The binding site on this bacterial DUF2188 domain-containing protein poses a mixed chemical problem. A helix displays greasy leucine and methionine side chains among charged neighbours, while the strand beside it offers backbone groups that need precisely placed hydrogen-bond partners. A binder, here a nanobody, has to cover the nonpolar surface without leaving polar groups stranded.

Target sequence: MQNSIHVTPKGDSWQVKRAGNQNASAVCETQKECIGLAKEMAKKSHSELYIHNKEGQIRAKNSYGNDPIKTKG

Starting nanobody: QVQLVESGGGLVQAGGSLRLSCAASGRTSSLEGTGWFRRAPGKEREFVATILFSLGINFYTDSVKGRFTISRDHAKNTVSLQMNSLRPEDTAVYYCAAATSLIYYLRPRGYDYWGQGTRVTVSA

This is the structural model for those sequences.
């Protein structure tokens, strides 16, 4: 029921978006800034967090929740 | 269409405390976050802390974590910054800033409205 949170590239910037939402929750200059926000969001909502590379492919899953890393992207 | 007024600045000895307040008026219902930036003499504005309203999340720059606390009184349209264990390095003009979107929420350019600033001086 809790939608996953994704850190994805957006042009020369980065965005944080919940799966299923049309709009990003935030746009950041760097991936690190977006990971910081997404981590806090994921902790608060007990959500899965997926971090994507510049090509938009998932590189890391649940990196902040102590869950096993899943590489199904 | 939003006006921000800071208060609470002043002179304090290192180790002391100050509480800054930022009162917002006008069309405040459109705001997504309110934060604090500071400008030390000879430096650019730097991010200090922000509260992101809809997400319910607070952020702090590393150098103030554990010492500064940002909080919101929604009923009074006021955001406060409690500054404890102050250091001479915290000396700066502190600006309240408010944003209508969370685009570049850690950068000055992400904020649409700015106060005039309140001076904080921390003596050794």
């Amino acid at each position: 029921m809790q939608n996953s949170i994704h850190v994805t590239p957006k042009g020369d910037s980065w965005q944080v978006k919940r799966a299923g939402n049309q709009n990003a929750s935030a746009v950041c200059e760097t991936q690190k800034e977006c990971i910081g926000l997404a981590k806090e969001m994921a902790k608060k909502s007990h959500s899965e967090l997926y971090i994507h590379n510049k090509e938009g492919q998932i590189r890391a899953k649940n990196s902040y929740g102590n869950d096993p890393i899943k590489t199904k992207g | 269409q939003v006006q921000l007024v800071e208060s609470g600045g002043g002179l304090v000895q290192a180790g002391g405390s100050l509480r800054l307040s930022c009162a917002a008026s006008g069309r405040t219902s459109s705001l997504e976050g309110t934060g604090w930036f500071r400008r030390a003499p000879g430096k650019e504005r730097e991010f200090v802390a922000t509260i992101l309203f809809s997400l319910g999340i607070n952020f702090y720059t590393d150098s103030v974590k554990g010492r500064f606390t940002i909080s919101r009184d929604h009923a009074k349209n006021t955001v406060s910054l409690q500054m404890n264990s102050l250091r001479p390095e915290d000396t700066a003009v502190y600006y309240c800033a408010a944003a209508t979107s969370l685009i570049y929420y850690l950068r000055p350019r992400g904020y649409d409205y700015w106060g005039q600033g309140t001076r904080v001086t921390v003596s050794a």

All structures and effects described here are computed, and none has been confirmed by experiment. Residues are numbered sequentially along each chain, not by an antibody scheme.

At the start, the nanobody's CDR2 loop lies against the target helix around Leu37, Glu40 and Met41. CDR3 pairs with the target strand at Val27 and reaches the acidic Glu29 and Glu33.

## Round 1: R107M

R107M, in CDR3, is expected to reduce affinity. The binder's Arg107 forms salt bridges with the target's Glu29 and Glu33, whereas methionine offers neither a charge nor a hydrogen-bond donor. This acidic patch probably needs a polar partner, though the variant cannot be placed reliably enough to read its contacts. The starting design stays.

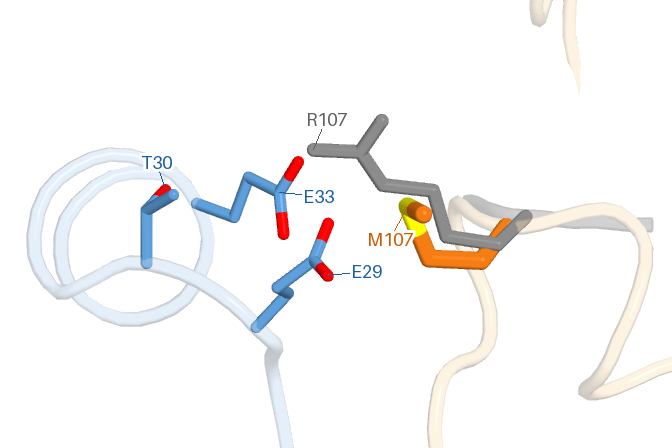
R107M, with the old side chain in gray, the new one in orange, and the target's Glu29, Thr30 and Glu33 in blue. Here and below, any dashes link polar atoms that lie close in one sampled model; the text goes by what most predictions agree on, which may be fewer bonds.

## Round 2: I57L/Y105F

With I57L/Y105F, the nanobody is predicted to bind more tightly, and both substitutions carry forward. In CDR2, Leu57 keeps isoleucine's contacts with the target's Glu40 and Met41 but leaves Leu37. In CDR3, Phe105 still rests on the target's Ala26 and Leu37, giving up tyrosine's hydrogen bond to the Glu33 backbone.

Leucine's shape or the less polar ring may suit the helix better, but no new contact explains the gain, and neither substitution can be credited alone.

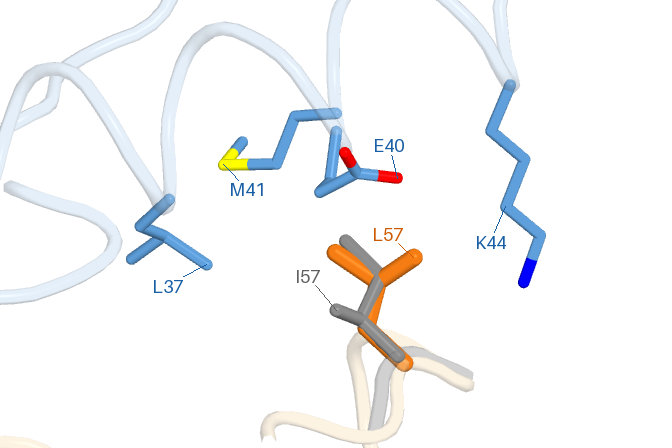
I57L beside the target's Leu37, Glu40, Met41 and Lys44.

## Round 3: G33A

Computed binding goes up with G33A, which joins the best design so far. Neither glycine nor alanine at this CDR1 position makes a lasting contact with the target, so the effect looks indirect. Alanine restricts backbone motion and might help hold the binding loops in shape.

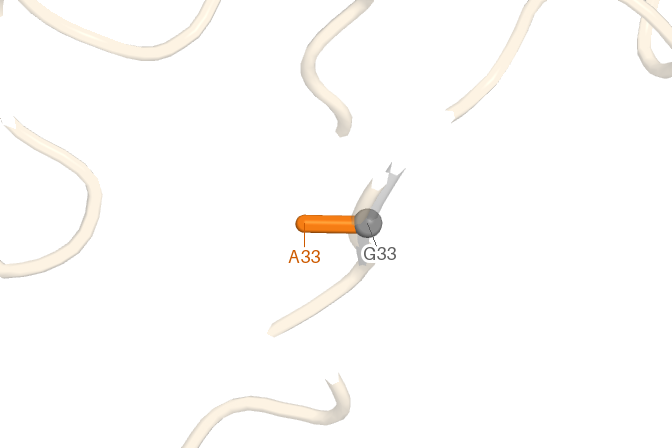
G33A, with no target residue near enough to show.

## Round 4: G56A

G56A leaves predicted affinity about where it was, so glycine stays. This CDR2 residue hydrogen-bonds to the target's Lys44 through its backbone, which alanine does too. The added methyl group appears to be tolerated without contributing.

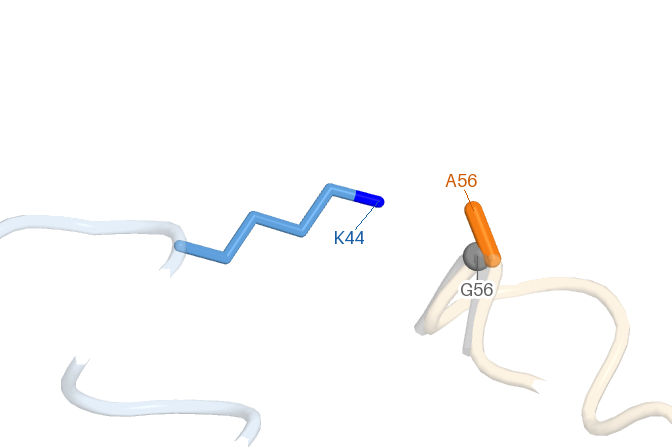
G56A next to the target's Lys44.

## Round 5: Y104L

The predicted effect of Y104L is negative, and it is dropped. Tyr104 in CDR3 lies along the target's Val27, Cys28 and Glu29 and hydrogen-bonds to Ser13. Leucine preserves that packing and the backbone pairing with Val27, but has no hydroxyl to offer Ser13, a likely cost. The binder's Phe59 and Arg109 also lose their packing against Glu40 and Glu29, respectively.

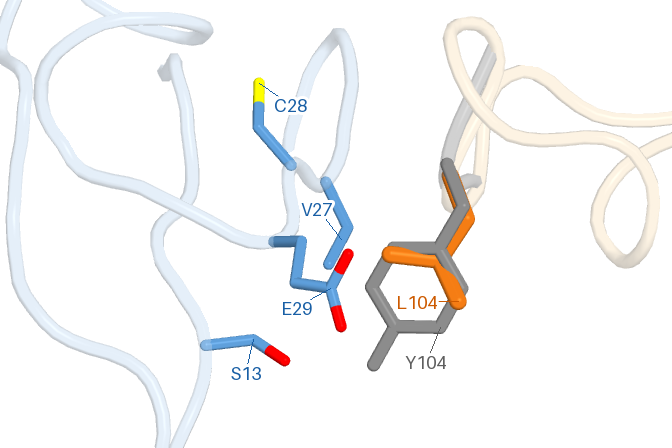
Y104L among the target's Ser13, Val27, Cys28 and Glu29.

## Round 6: L57F

The L57F variant is predicted to bind more weakly, so Leu57 remains. Phenylalanine keeps leucine's contacts with the target's Glu40 and Met41 and extends to Leu37 and Lys44. The contacts alone do not explain the decline. Perhaps the large, rigid ring sits awkwardly on the helix, since touching more residues need not mean fitting them better.

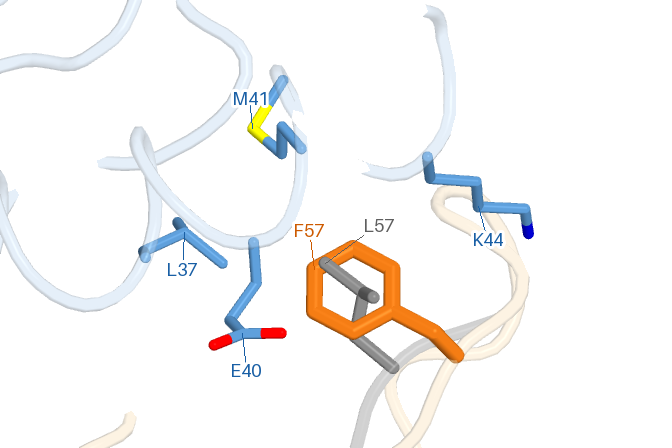
L57F against the target's Leu37, Glu40, Met41 and Lys44.

## Round 7: I103N

I103N is expected to enhance affinity and becomes part of the best design so far. Isoleucine at this CDR3 position simply leans on the target's Val27. Asparagine keeps that contact and adds a hydrogen bond to the Val27 backbone, the kind of partner an exposed strand can use.

That bond plausibly outweighs the accompanying losses: the binder's Leu102 lets go of Ala26 and of its own backbone bond to Val27, and its Leu55 leaves Leu37.

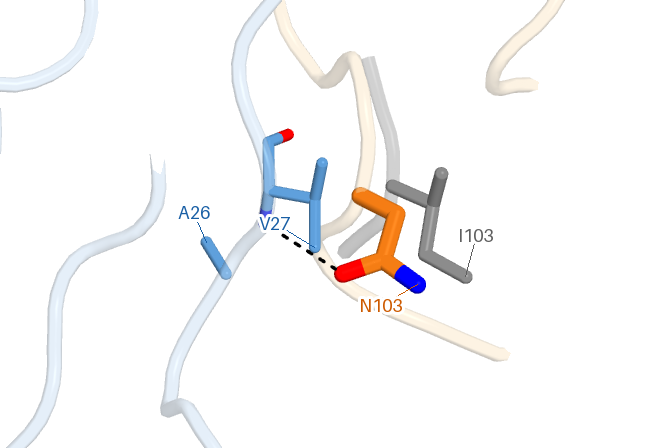
I103N alongside the target's Ala26 and Val27.

## Round 8: L57H/R107H

Computed binding hardly moves with L57H/R107H, and the pair is not adopted. His57 touches the target's Glu40 but no longer Met41. His107 replaces arginine's salt bridges with a hydrogen bond to Glu33 and sits against both Glu29 and Glu33.

CDR2 adjusts as well: the backbone bond to the target's Lys44 passes from Gly56 to Ser54, Leu55 meets Glu40 and Lys44, and Phe59 leaves Glu40. Histidine may supply the polarity that methionine lacks at 107, although the two substitutions could also offset each other.

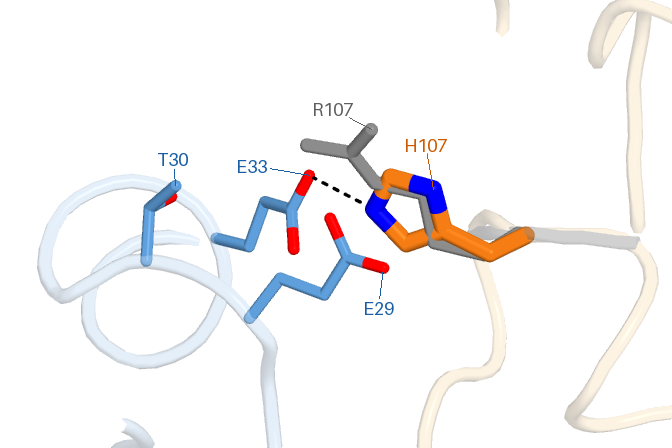
R107H facing the target's Glu29, Thr30 and Glu33.

## Round 9: G56E

For G56E, the predicted effect is neutral, and Gly56 is retained. Glutamate keeps the backbone hydrogen bond to the target's Lys44 and adds a salt bridge to it. Surface charges are already well solvated by water, which may be why pairing them brings no clear benefit.

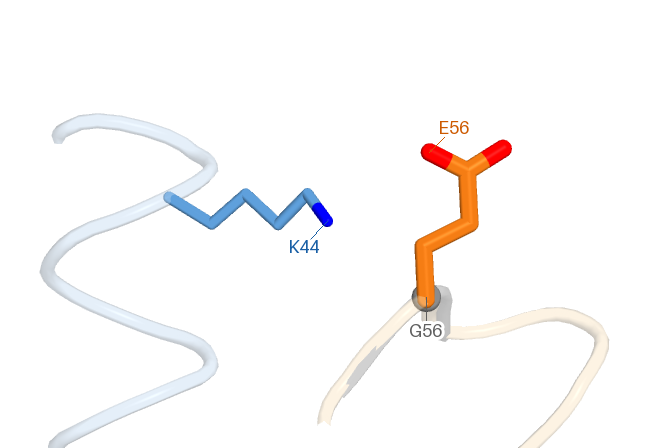
G56E near the target's Lys44.

## Round 10: G56W/Y104W

G56W/Y104W is expected to reduce affinity and is set aside. Trp56 maintains the backbone bond to the target's Lys44. Trp104 holds the strand much as tyrosine does but loses the Ser13 hydrogen bond, while the binder's Arg109 loses its salt bridge to Glu29. The echo of Y104L points toward position 104, though a cost from bulk at 56 cannot be excluded.

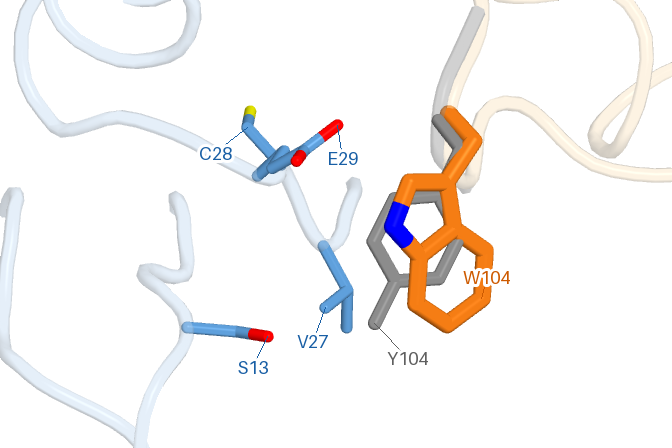
Y104W with the target's Ser13, Val27, Cys28 and Glu29.

## Round 11: Y104N

With Y104N, computed binding goes down, so tyrosine stays. Asparagine retains the backbone pairing with the target's Val27 and finds a hydrogen bond to the Glu29 backbone, and the binder's Arg109 settles against Glu29. Gone, however, are the Ser13 bond and the ring's packing from Val27 to Glu29. A small polar group apparently cannot replace both.

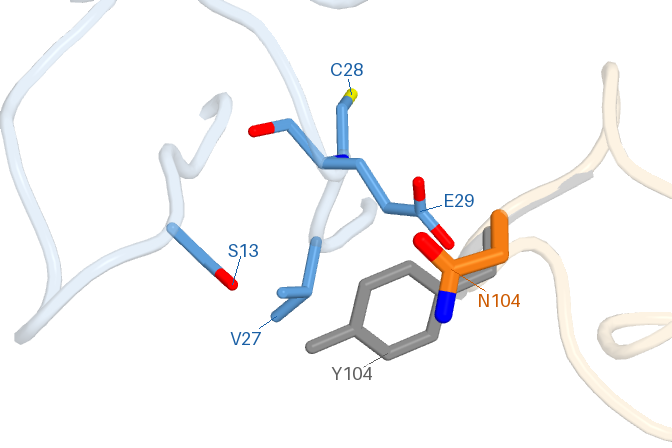
Y104N beside the target's Ser13, Val27, Cys28 and Glu29.

## Round 12: E32K

The E32K variant is predicted to bind about as tightly as the best design so far and is not kept. Neither residue at this CDR1 position steadily engages the target, which probably explains the indifference to reversed charge. Elsewhere, the binder's Arg109 gains packing against Glu29, to no evident advantage.

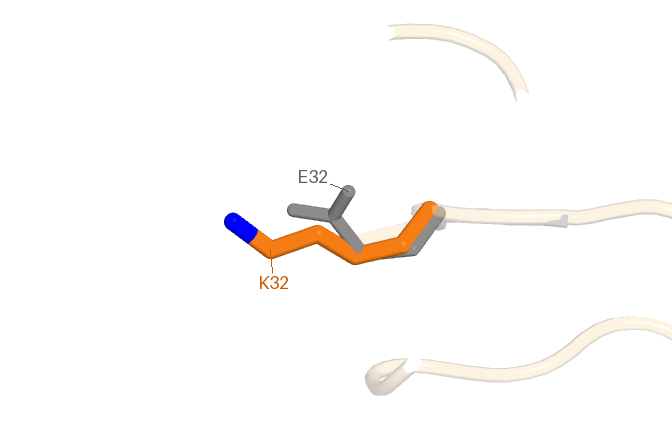
E32K, too far from the target for any of its residues to appear.

## Round 13: L55D

L55D has a negative predicted effect and is discarded. Leu55 in CDR2 covers the target's Met41, whereas aspartate lies against Lys44, keeping the backbone bond to that lysine. The binder's Gly56 loses its own bond to Lys44, while Leu102 and Arg109 pick up contacts with the target's Ala26 and Glu29. Uncovering the nonpolar methionine is a plausible reason for the decline.

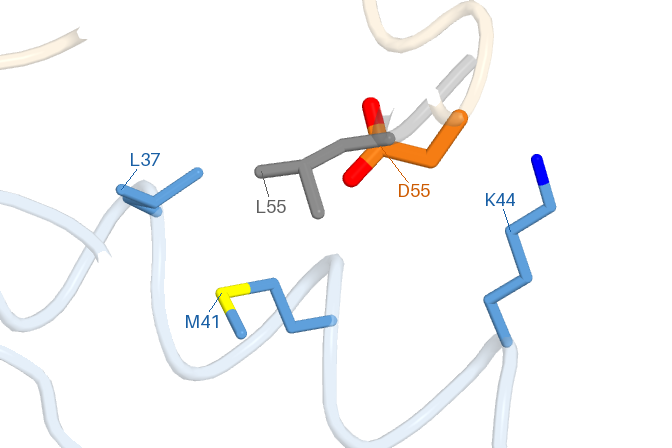
L55D near the target's Leu37, Met41 and Lys44.

## Round 14: G56L/N103E

Computed binding goes down sharply with G56L/N103E, and neither is carried forward. Leu56 preserves the backbone bond to the target's Lys44. Glu103 still touches Val27 but no longer hydrogen-bonds to its backbone. The binder's Leu102 regains its hold on the strand, and Leu55 trades its Lys44 bond for contact with Leu37.

Unlike asparagine, glutamate has no side-chain donor, and it brings negative charge toward an acidic site. That is a reasonable suspect, but Leu56 may share the blame.

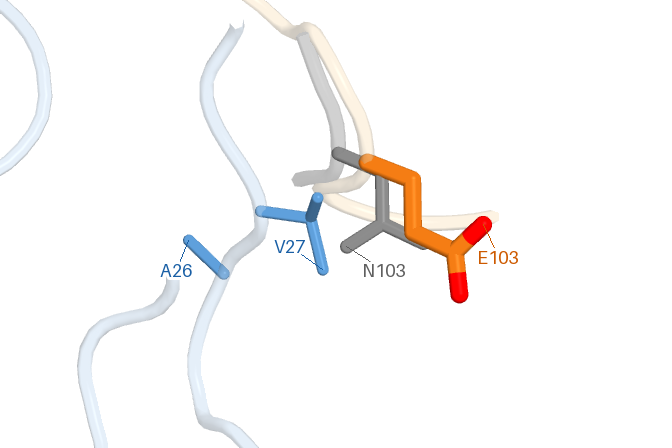
N103E next to the target's Ala26 and Val27.

## Round 15: L55D/F105L

The L55D/F105L variant is predicted to bind far more weakly and is rejected. Asp55 again abandons the target's Met41 for Lys44, and Gly56 again loses its hydrogen bond. Where Phe105 rests on the target's Leu37, the smaller Leu105 finds no stable contact, and new packing by the binder's Leu57, Leu102 and Arg109 does not compensate. The drop exceeds that of L55D alone, suggesting that the ring matters.

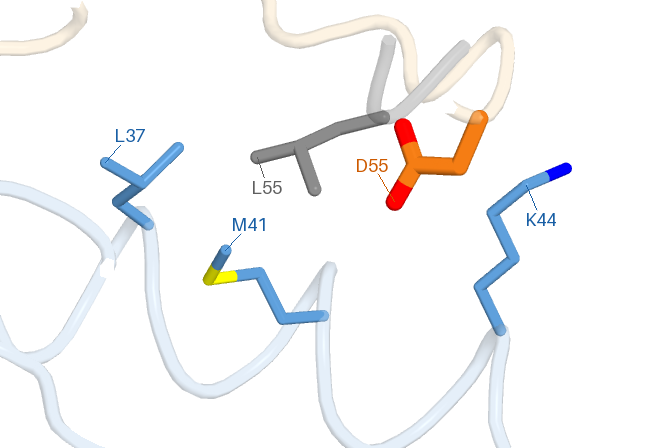
L55D in the double variant, with the target's Leu37, Met41 and Lys44.

## Round 16: L52Y

L52Y is expected to reduce affinity greatly, so leucine stays. Leu52 in CDR2 only grazes the target's Leu37, and tyrosine makes no persistent contact, while the binder's Leu57 and Arg109 gain packing against Lys44 and Glu29. These small shifts do not explain so large a loss. The bulkier ring might disturb the nanobody's own loops.

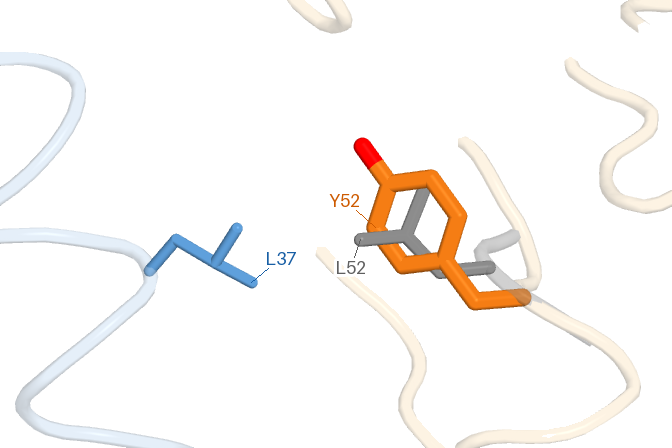
L52Y close to the target's Leu37.

## The resulting design

The best design overall comes from round 7 and carries G33A/I57L/I103N/Y105F. It is predicted to bind far more tightly than the starting nanobody.

Final sequence: QVQLVESGGGLVQAGGSLRLSCAASGRTSSLEATGWFRRAPGKEREFVATILFSLGLNFYTDSVKGRFTISRDHAKNTVSLQMNSLRPEDTAVYYCAAATSLNYFLRPRGYDYWGQGTRVTVSA

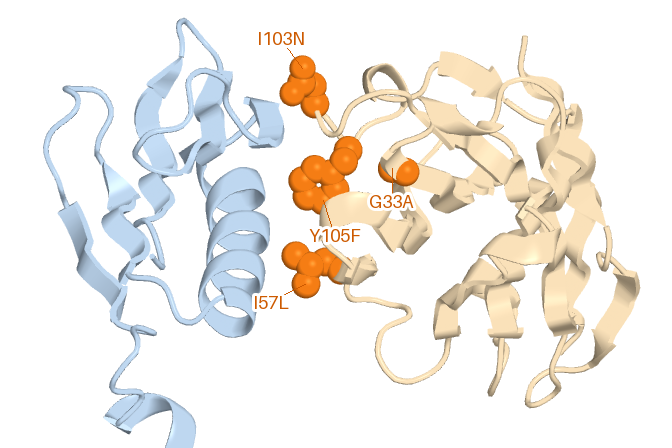
The final complex, with the target in pale blue, the binder in pale orange, and side chains that differ from the start as orange spheres.

## What this target wants

Along the target strand, the predictions favor well-placed hydrogen bonds: asparagine at binder position 103 for the Val27 backbone, and tyrosine at 104, whose ring covers the strand while its hydroxyl reaches Ser13. Opposite Glu29 and Glu33 they favor positive or hydrogen-bonding side chains, supplied here by Arg107 and Arg109.

Over the helix, they favor nonpolar cover, with the binder's Leu55 and Leu57 on Met41 and its Phe59 and Phe105 on Leu37. Binder position 56 works through its backbone, so glycine suffices, and alanine is preferred to glycine at 33, away from the contacts.

The modelled results argue against methionine at 107, aspartate at 55, tyrosine at 52, phenylalanine at 57 and every tested replacement of Tyr104. Glutamate at 103 and leucine at 105 also look unfavorable, although each appears only alongside another substitution.